User: How does a nanobody grip a site where greasy helix side chains sit among charged groups and exposed loop backbone? The target is holo-[acyl-carrier-protein] synthase from Verrucomicrobiota.

Target: MDAISLPFKGPVLGIGVDIVSVSRIRELIERQGERFLNRVYTKAELEYCSKFKDPSERFAARFAAKEAVAKAFSTGIGEHLNWTSVGVVSGERGQPEVELDEKGKLLLYQVGGEHVAISLSHTEDSAIAFAVVVG

Starting nanobody: EVQLVESGGGLVQPGRSLTLSCAASGFTVSTSRLGWYRQAPGKQRELVAAISRTNTYIADSVKGRFTISRDNAKNSIYLQMNSLRPEDTALYYCARERRVGGEMQPDVWGQGTQVTVSS

Computed backbone of the complex, before any changes:
């Protein structure tokens, strides 16, 4: 195998995983609409997910990503990390990456972290996210 | 011996700019975690900007006006302060942070440089 370069170096400071029902997210969108969407997702995430035939799968994956990141920090969503503090963006190869707002960057700095990595997967029924905080 | 020395403070009018410098000795800034803190009279010291190996942080109260940078050749970090306001008046400190017992905390402080923003 030719050289493979990973995006981070350093110790693992925390990990988190979350699994989310796609139908639960669809129901939340149907019942609450923009109120739910604007509370949980960044503008960039809303724009990205709306391009797909069934955006609920991508919304569910991003919901799981925010939860997984919060678990990796061991803070949960709350005072130190809002829903929109964690944004999923596309990397150069289309891979999901985390973009933190200033609240999230402060938390990352405070725990001695340098990078937050994620991996996402989904089926029509479920979405899962895995997150790692690396120092 | 590990030392941090701040410089560049002074008296300036509102709306003007200043650049603070923090020169480090006894350790390498490029692989370290350093922050700029400020303390206004009667207030607690607060973090306004920080830089790590791969990231920077800017506090919401100064976002868009302050930036932090590093010059590895001079083993120094800088705080660029634009559009200064009277509420930015404070003693500004540079600090190195390290993990001690699972907690990040300042372990070395400079003596500080005064910034006063007044008409």
């Amino acid at each position: 195998m030719d050289a493979i370069s990973l995006p981070f170096k350093g110790p693992v400071l925390g990990i988190g995983v979350d699994i989310v029902s796609v139908s639960r997210i669809r129901e939340l969108i149907e019942r609450q609409g923009e109120r739910f969407l604007n509370r949980v997702y960044t503008k960039a995430e809303l724009e990205y997910c709306s391009k797909f035939k069934d955006p609920s799968e991508r919304f569910a994956a991003r919901f799981a990503a925010k939860e997984a990141v919060a678990k990796a920090f061991s803070t949960g969503i709350g005072e130190h990390l809002n829903w929109t503090s964690v944004g999923v963006v596309s990397g150069e190869r289309g891979q999901p990456e985390v973009e933190l707002d200033e609240k999230g960057k402060l938390l990352l700095y405070q725990v001695g972290g340098e990078h937050v990595a994620i991996s996402l997967s989904h089926t029509e029924d479920s979405a899962i996210a895995f997150a790692v905080v690396v120092g | 011996e590990v030392q941090l020395v701040e410089s560049g403070g002074g008296l300036v009018q509102p709306g003007r700019s200043l650049t603070l410098s923090c020169a480090a000795s006894g350790f390498t800034v490029s692989t370290s975690r350093l922050g700029w803190y400020r303390q206004a009279p009667g207030k607690q010291r607060e973090l306004v900007a920080a830089i790590s190996r791969t990231n920077t942080y800017i506090a919401d109260s100064v976002k868009g006006r302050f930036t932090i940078s590093r010059d590895n050749a001079k083993n120094s970090i800088y705080l660029q302060m634009n559009s200064l306001r009277p509420e930015d008046t404070a003693l500004y400190y540079c600090a190195r942070e390290r993990r001690v017992g699972g907690e990040m905390q300042p372990d070395v402080w400079g003596q500080g440089t005064q910034v006063t923003v007044s008409s």

Expert: It has to cover nonpolar surface while satisfying the polar groups it shields from water. Every structure and binding effect here is computed, a model's judgment of the interface rather than a measurement. Numbering is sequential along each chain. Swapped residues are the binder's, and their contact partners are the target's.

User: Tyr57 in CDR2 rests against target Glu102, Lys105 and Leu106. Tighter or looser binding after Tyr57Lys?

Expert: Looser, by prediction. The mutant cannot be placed confidently, so no contacts explain the loss.

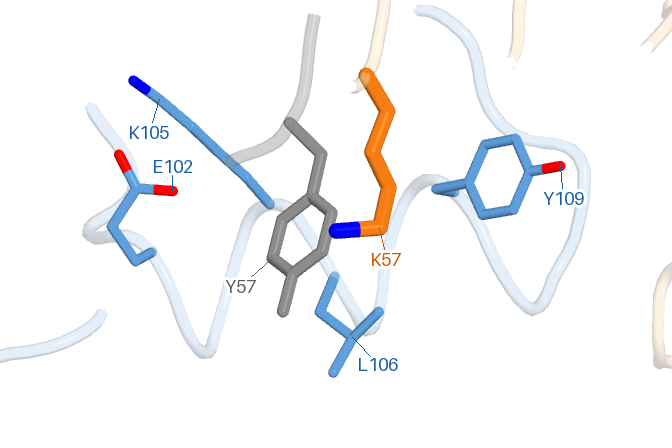
Tyr57Lys near target Glu102, Lys105 and Leu106, with the old side chain gray, the new orange and target residues blue. Each close-up shows one of several predicted models, with close polar atoms joined by dashes; the description keeps to bonds found in a majority of the models.

User: Arg33 in CDR1 touches Tyr109 and Gly112, hydrogen-bonds to target backbone and salt-bridges Glu114. Is binding gained or reduced with Arg33Phe?

Expert: Gained, in the model, and the swap carries forward. Phenylalanine lies against Tyr109, Gly112 and Glu114, suggesting that a flat nonpolar ring suits this patch better than arginine's polar links.

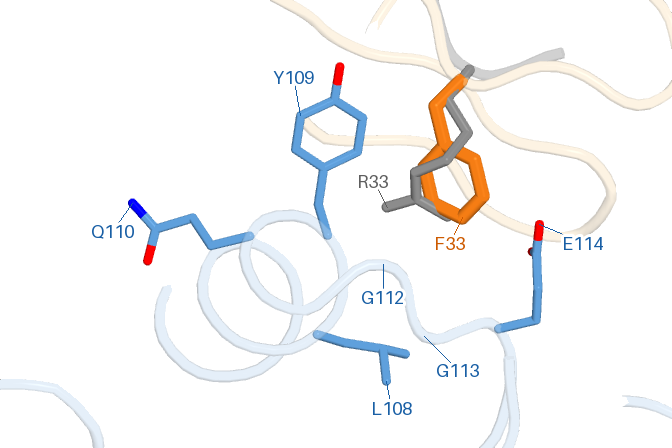
Arg33Phe near target Tyr109, Gly112 and Glu114.

User: True or false: replacing that ring through Phe33His would outperform the best design so far.

Expert: False, it is predicted to underperform. Histidine keeps Gly112 and hydrogen-bonds to Glu114, but loses the Tyr109 packing, which probably matters more.

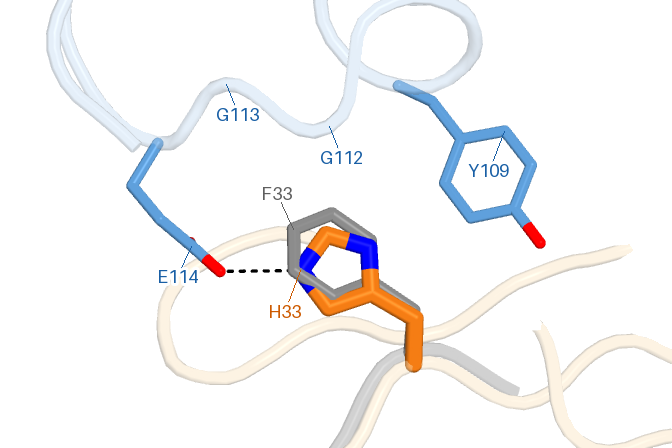
Phe33His near target Tyr109, Gly112 and Glu114.

User: Gly35 in CDR1 grazes Tyr109. True or false: Gly35Lys would cost some binding.

Expert: True, and the predicted loss is large. Lysine also only grazes Tyr109, while binder Glu97 loses that residue and binder Met104 loses its backbone bond to Gln110. A long, charged chain may crowd its neighbors.

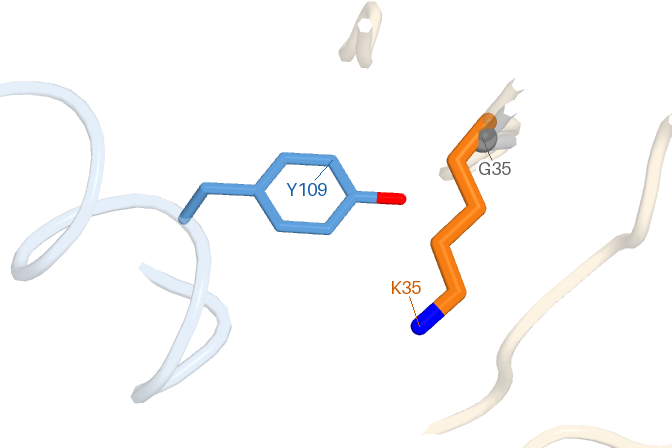
Gly35Lys beside target Tyr109.

User: Tighter or looser after Gly35Leu, at the same spot?

Expert: Looser, the model says. Leucine reaches Tyr109, but binder Glu97 stops packing there and the Met104 bond again disappears. Bulk seems unwelcome even without charge.

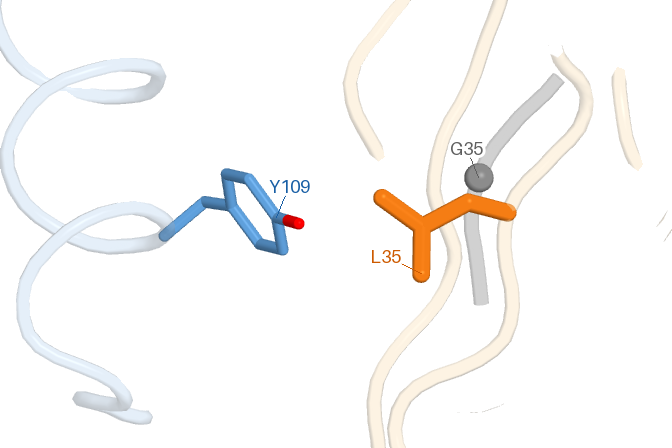
Gly35Leu beside target Tyr109.

User: Glu97 in CDR3 presses against Tyr109 and hydrogen-bonds to it. Is binding gained or reduced with Glu97Ala?

Expert: Gained, by prediction, so Ala97 joins Phe33. Alanine hardly reaches Tyr109. Perhaps stripping water from the carboxylate costs more than its hydrogen bond repays.

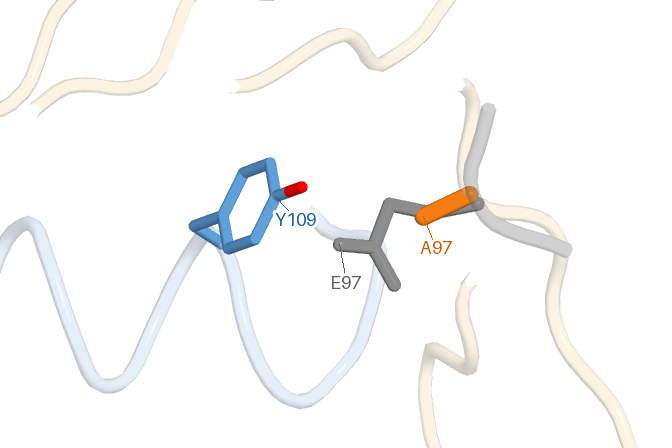
Glu97Ala beside target Tyr109.

User: Leu34 in CDR1 grazes Tyr109. In CDR2, Ala50 contacts Tyr109, Asn55 bonds to Glu114's backbone and Thr56 brushes Lys105. True or false: Leu34Trp, Ala50Val, Asn55His and Thr56Tyr together would outperform the best design so far.

Expert: False, predicted binding is far worse. Val50 keeps Tyr109, His55 meets Leu108 and Tyr56 brushes Lys105, but Trp34 has no stable partner and binder Ile58 loses its backbone bond to Glu102. No single swap can be blamed.

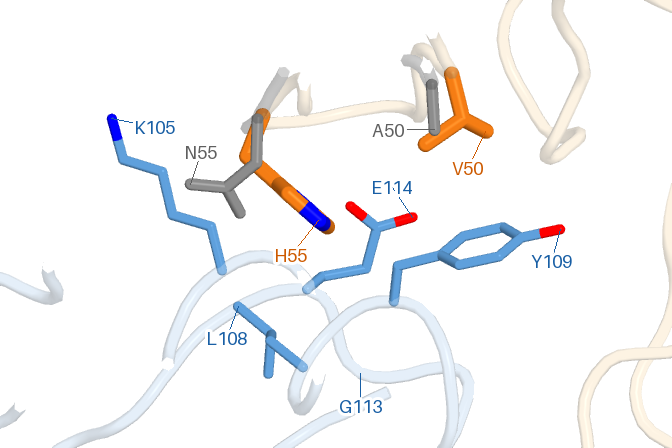
Asn55His and Ala50Val near target Leu108, Tyr109 and Glu114.

User: Binder Tyr57 now touches Glu102 and Leu106. True or false: Tyr57Leu would cost some binding.

Expert: True, modelled binding drops. Leucine settles against Leu106 and Tyr109, and the binder's Ile58 bond to Glu102 is lost, possibly loosening this edge.

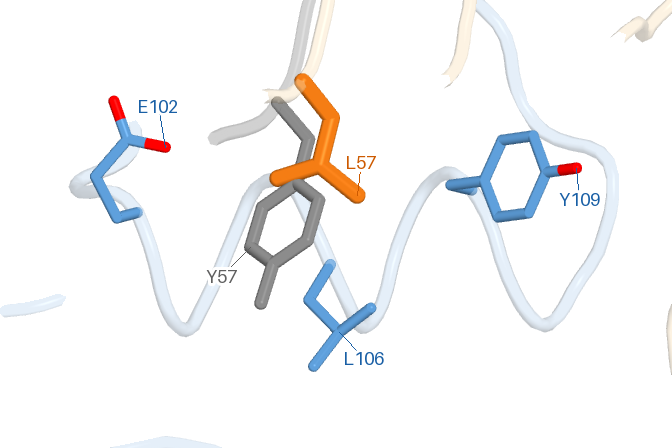
Tyr57Leu near target Glu102, Leu106 and Tyr109.

User: Binder Phe33 covers Tyr109 and the adjoining loop, Gly35 grazes Tyr109, Arg53 in CDR2 holds Glu114, and Arg99 in CDR3 bonds to Val111's backbone. Tighter or looser after Phe33Leu, Gly35Arg, Arg53Pro and Arg99Asn?

Expert: Far looser in the prediction, with no reliable pose. Proline lacks a backbone hydrogen to donate and arginine may crowd position 35, but neither effect is isolated.

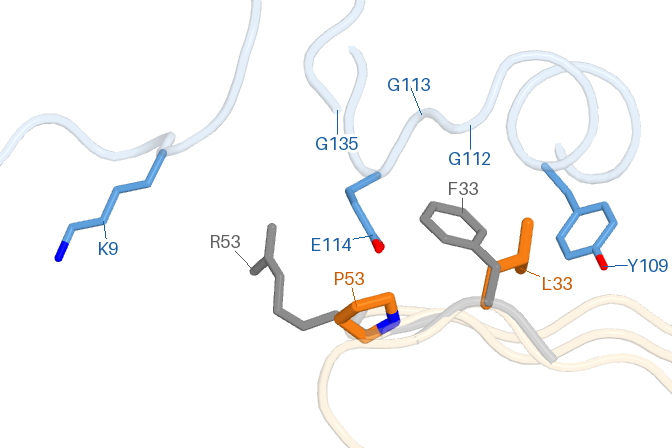
Phe33Leu and Arg53Pro laid onto the earlier pose, near target Tyr109 and Glu114.

User: Binder Ile58 bonds to Glu102, while Phe33, Tyr57 and Arg99 sit as described. Is binding gained or reduced with Phe33Met, Tyr57Asp, Ile58Gly and Arg99Tyr?

Expert: Greatly reduced, as computed, and the placement is uncertain. Aspartate might repel Glu102, though any of these swaps could contribute.

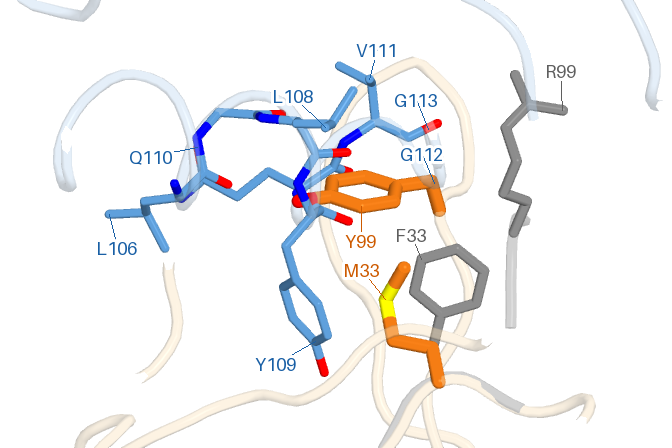
Arg99Tyr and Phe33Met laid onto the earlier pose, near target Tyr109, Val111 and Gly112.

User: Ser52 in CDR2 hydrogen-bonds to Glu114, and binder residues 33 to 35 border Tyr109. True or false: Phe33Ser, Leu34Val, Gly35Met and Ser52Met would beat the best design so far.

Expert: False, the mutant is expected to fall far short. Met52 lies against Tyr109, Gly112 and Glu114, but the swapped CDR1 residues all lose steady contact. Its packing apparently cannot compensate.

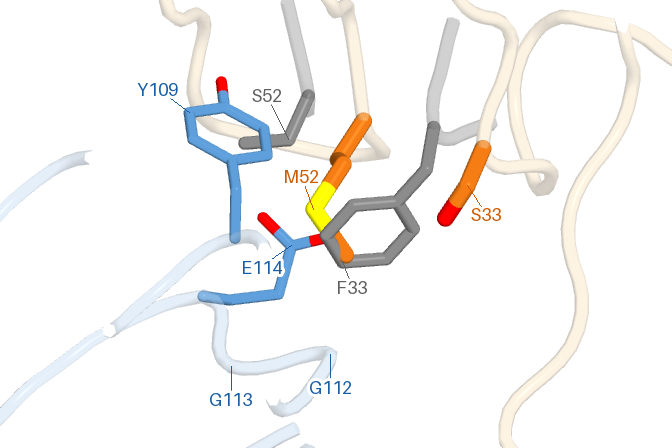
Ser52Met and Phe33Ser near target Tyr109, Gly112 and Glu114.

User: Ser32 in CDR1 has no stable partner, Phe33 covers Tyr109, Ala97 grazes it, and Thr54 in CDR2 hydrogen-bonds to Glu114. True or false: Ser32Ala, Phe33His, Thr54Val and Ala97Phe would cost binding.

Expert: True, much predicted binding is lost. Ala32 stays unengaged, His33 and Phe97 touch Tyr109, and Val54 keeps a backbone bond to Glu114. Histidine, already unfavorable alone, and the missing threonine hydroxyl plausibly both contribute.

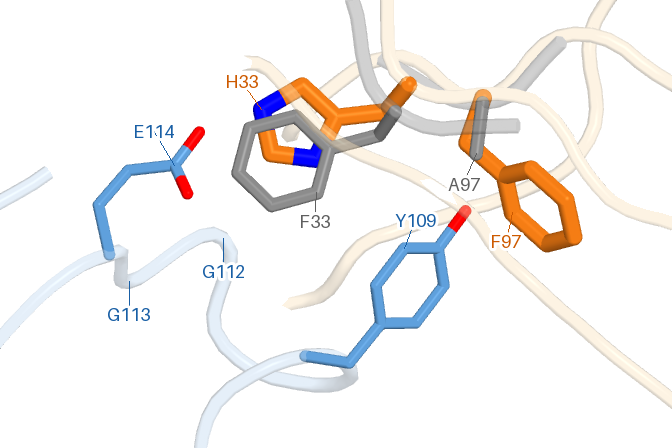
Phe33His and Ala97Phe near target Tyr109.

User: Back at binder Tyr57, against Glu102 and Leu106: tighter or looser after Tyr57Ala?

Expert: Neither, really, in the model, so tyrosine stays. Alanine touches Lys105 and Leu106, while binder Lys63 loses its salt bridge to Glu102. The ring seems dispensable, so its absence alone cannot explain the lysine and leucine results.

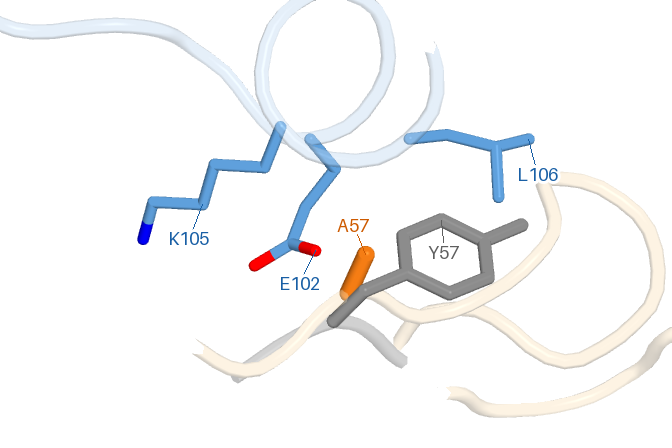
Tyr57Ala near target Glu102, Lys105 and Leu106.

User: Binder Asn55 bonds to Glu114's backbone and Thr56 brushes Lys105. In CDR3, Gly102 has no steady contact and Glu103 skims Gln110. Is binding gained or reduced with Asn55Val, Thr56Glu, Gly102Tyr and Glu103Met?

Expert: Gained, by prediction, and all four carry forward. Val55 nestles against Lys105 and Leu108, Met103 meets Gln110, and Glu56 and Tyr102 make only glancing contact. Binder Leu34 also gains a backbone bond to Tyr109. Added nonpolar packing may help, but the credit belongs to the group.

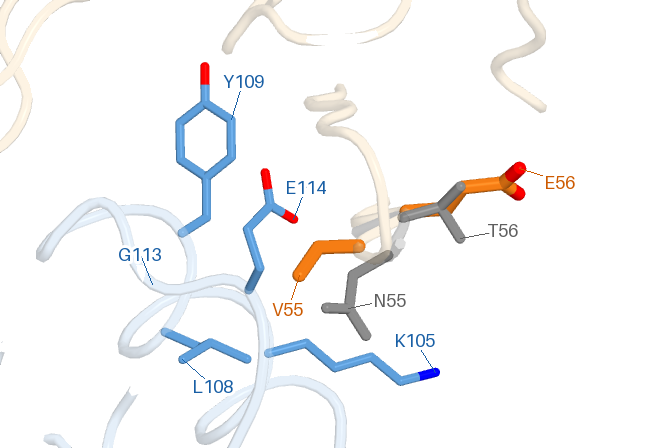
Asn55Val and Thr56Glu near target Lys105, Leu108 and Glu114.

User: Binder Phe33 and Ala97 still flank Tyr109, Thr54 holds Glu114, and Val55 touches the helix. True or false: Phe33Tyr, Thr54Ser, Val55Asn and Ala97Ser would outperform this design.

Expert: False, it is predicted to underperform. Tyr33 and Asn55 add hydrogen bonds to the target's Gly112 to Glu114 stretch, and Ser97 grazes Tyr109. However, Ser54 holds Glu114 less fully, and the Val55 packing and Leu34 bond vanish. The new polar contacts seemingly cannot repay those losses.

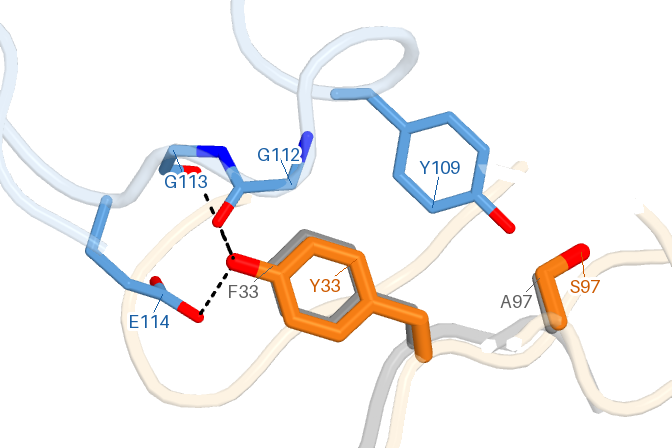
Phe33Tyr and Ala97Ser near target Tyr109, Gly112 and Glu114.

User: Binder Leu34 bonds to Tyr109 through its backbone. True or false: Leu34Ile would cost some binding.

Expert: False; computed binding is about the same, and leucine stays. Isoleucine keeps the bond, presumably because it needs only the main chain.

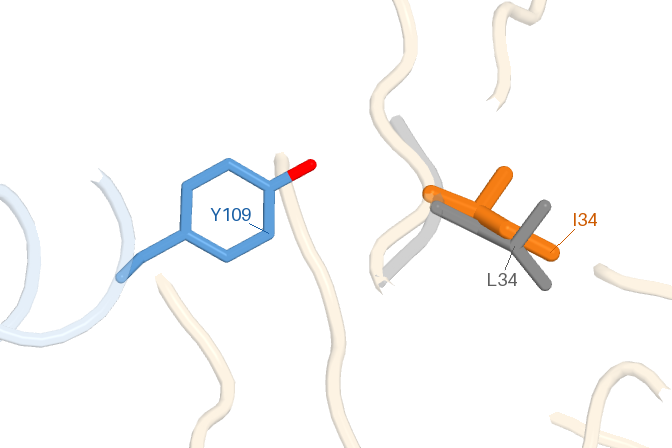
Leu34Ile beside target Tyr109.

User: Binder Thr54 touches Glu114 and bonds to it through both hydroxyl and backbone. Tighter or looser after Thr54Val?

Expert: Looser, by prediction. Valine still touches Glu114, but hydrogen bonds to it from binder positions 52, 53 and 54 disappear, although Arg53 gains a salt bridge. Since valine resembles threonine in shape, the hydroxyl probably organizes this network.

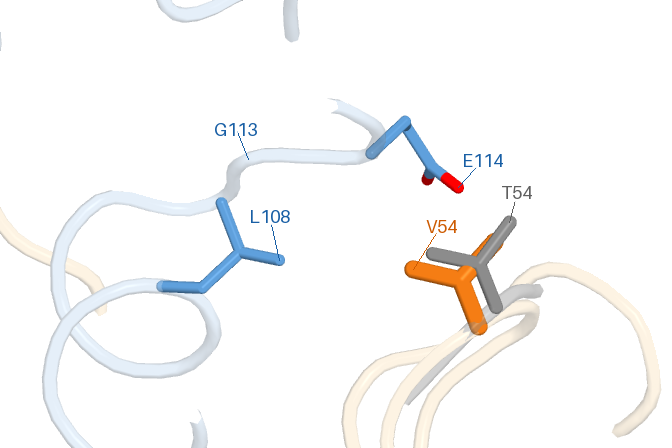
Thr54Val near target Leu108, Gly113 and Glu114.

User: Which design ranks highest overall?

Expert: The one carrying Arg33Phe, Asn55Val, Thr56Glu, Glu97Ala, Gly102Tyr and Glu103Met. Its interface is confidently modelled, and its predicted binding is far better than the start's.

Sequence: EVQLVESGGGLVQPGRSLTLSCAASGFTVSTSFLGWYRQAPGKQRELVAAISRTVEYIADSVKGRFTISRDNAKNSIYLQMNSLRPEDTALYYCARARRVGYMMQPDVWGQGTQVTVSS

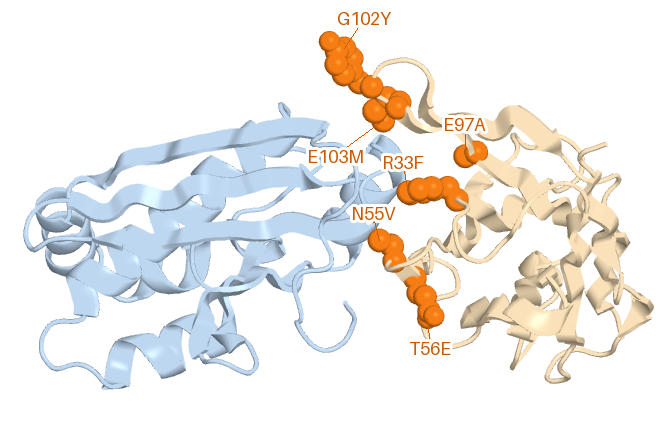
The final complex, with the target pale blue, the binder pale orange and side chains that differ from the start as orange spheres.

User: What does this target want from a binder?

Expert: The predictions favor nonpolar cover for target Tyr109 and a hydrogen-bond network around target Glu114. On the binder, that means phenylalanine at 33, with small Gly35 and Ala97 nearby, and threonine at 54 supported by Ser52 and Arg53's backbone. Val55 and Met103 extend the packing along the helix, though they are favored only as part of a group. Position 57 accepts tyrosine or alanine, and 34 accepts leucine or isoleucine.

The predictions disfavor bulk at 35, arginine or histidine at 33, glutamate at 97, lysine or leucine at 57, and removing the hydroxyl at 54. Extra hydrogen bonds do not by themselves promise better predicted binding, especially when they replace nonpolar packing.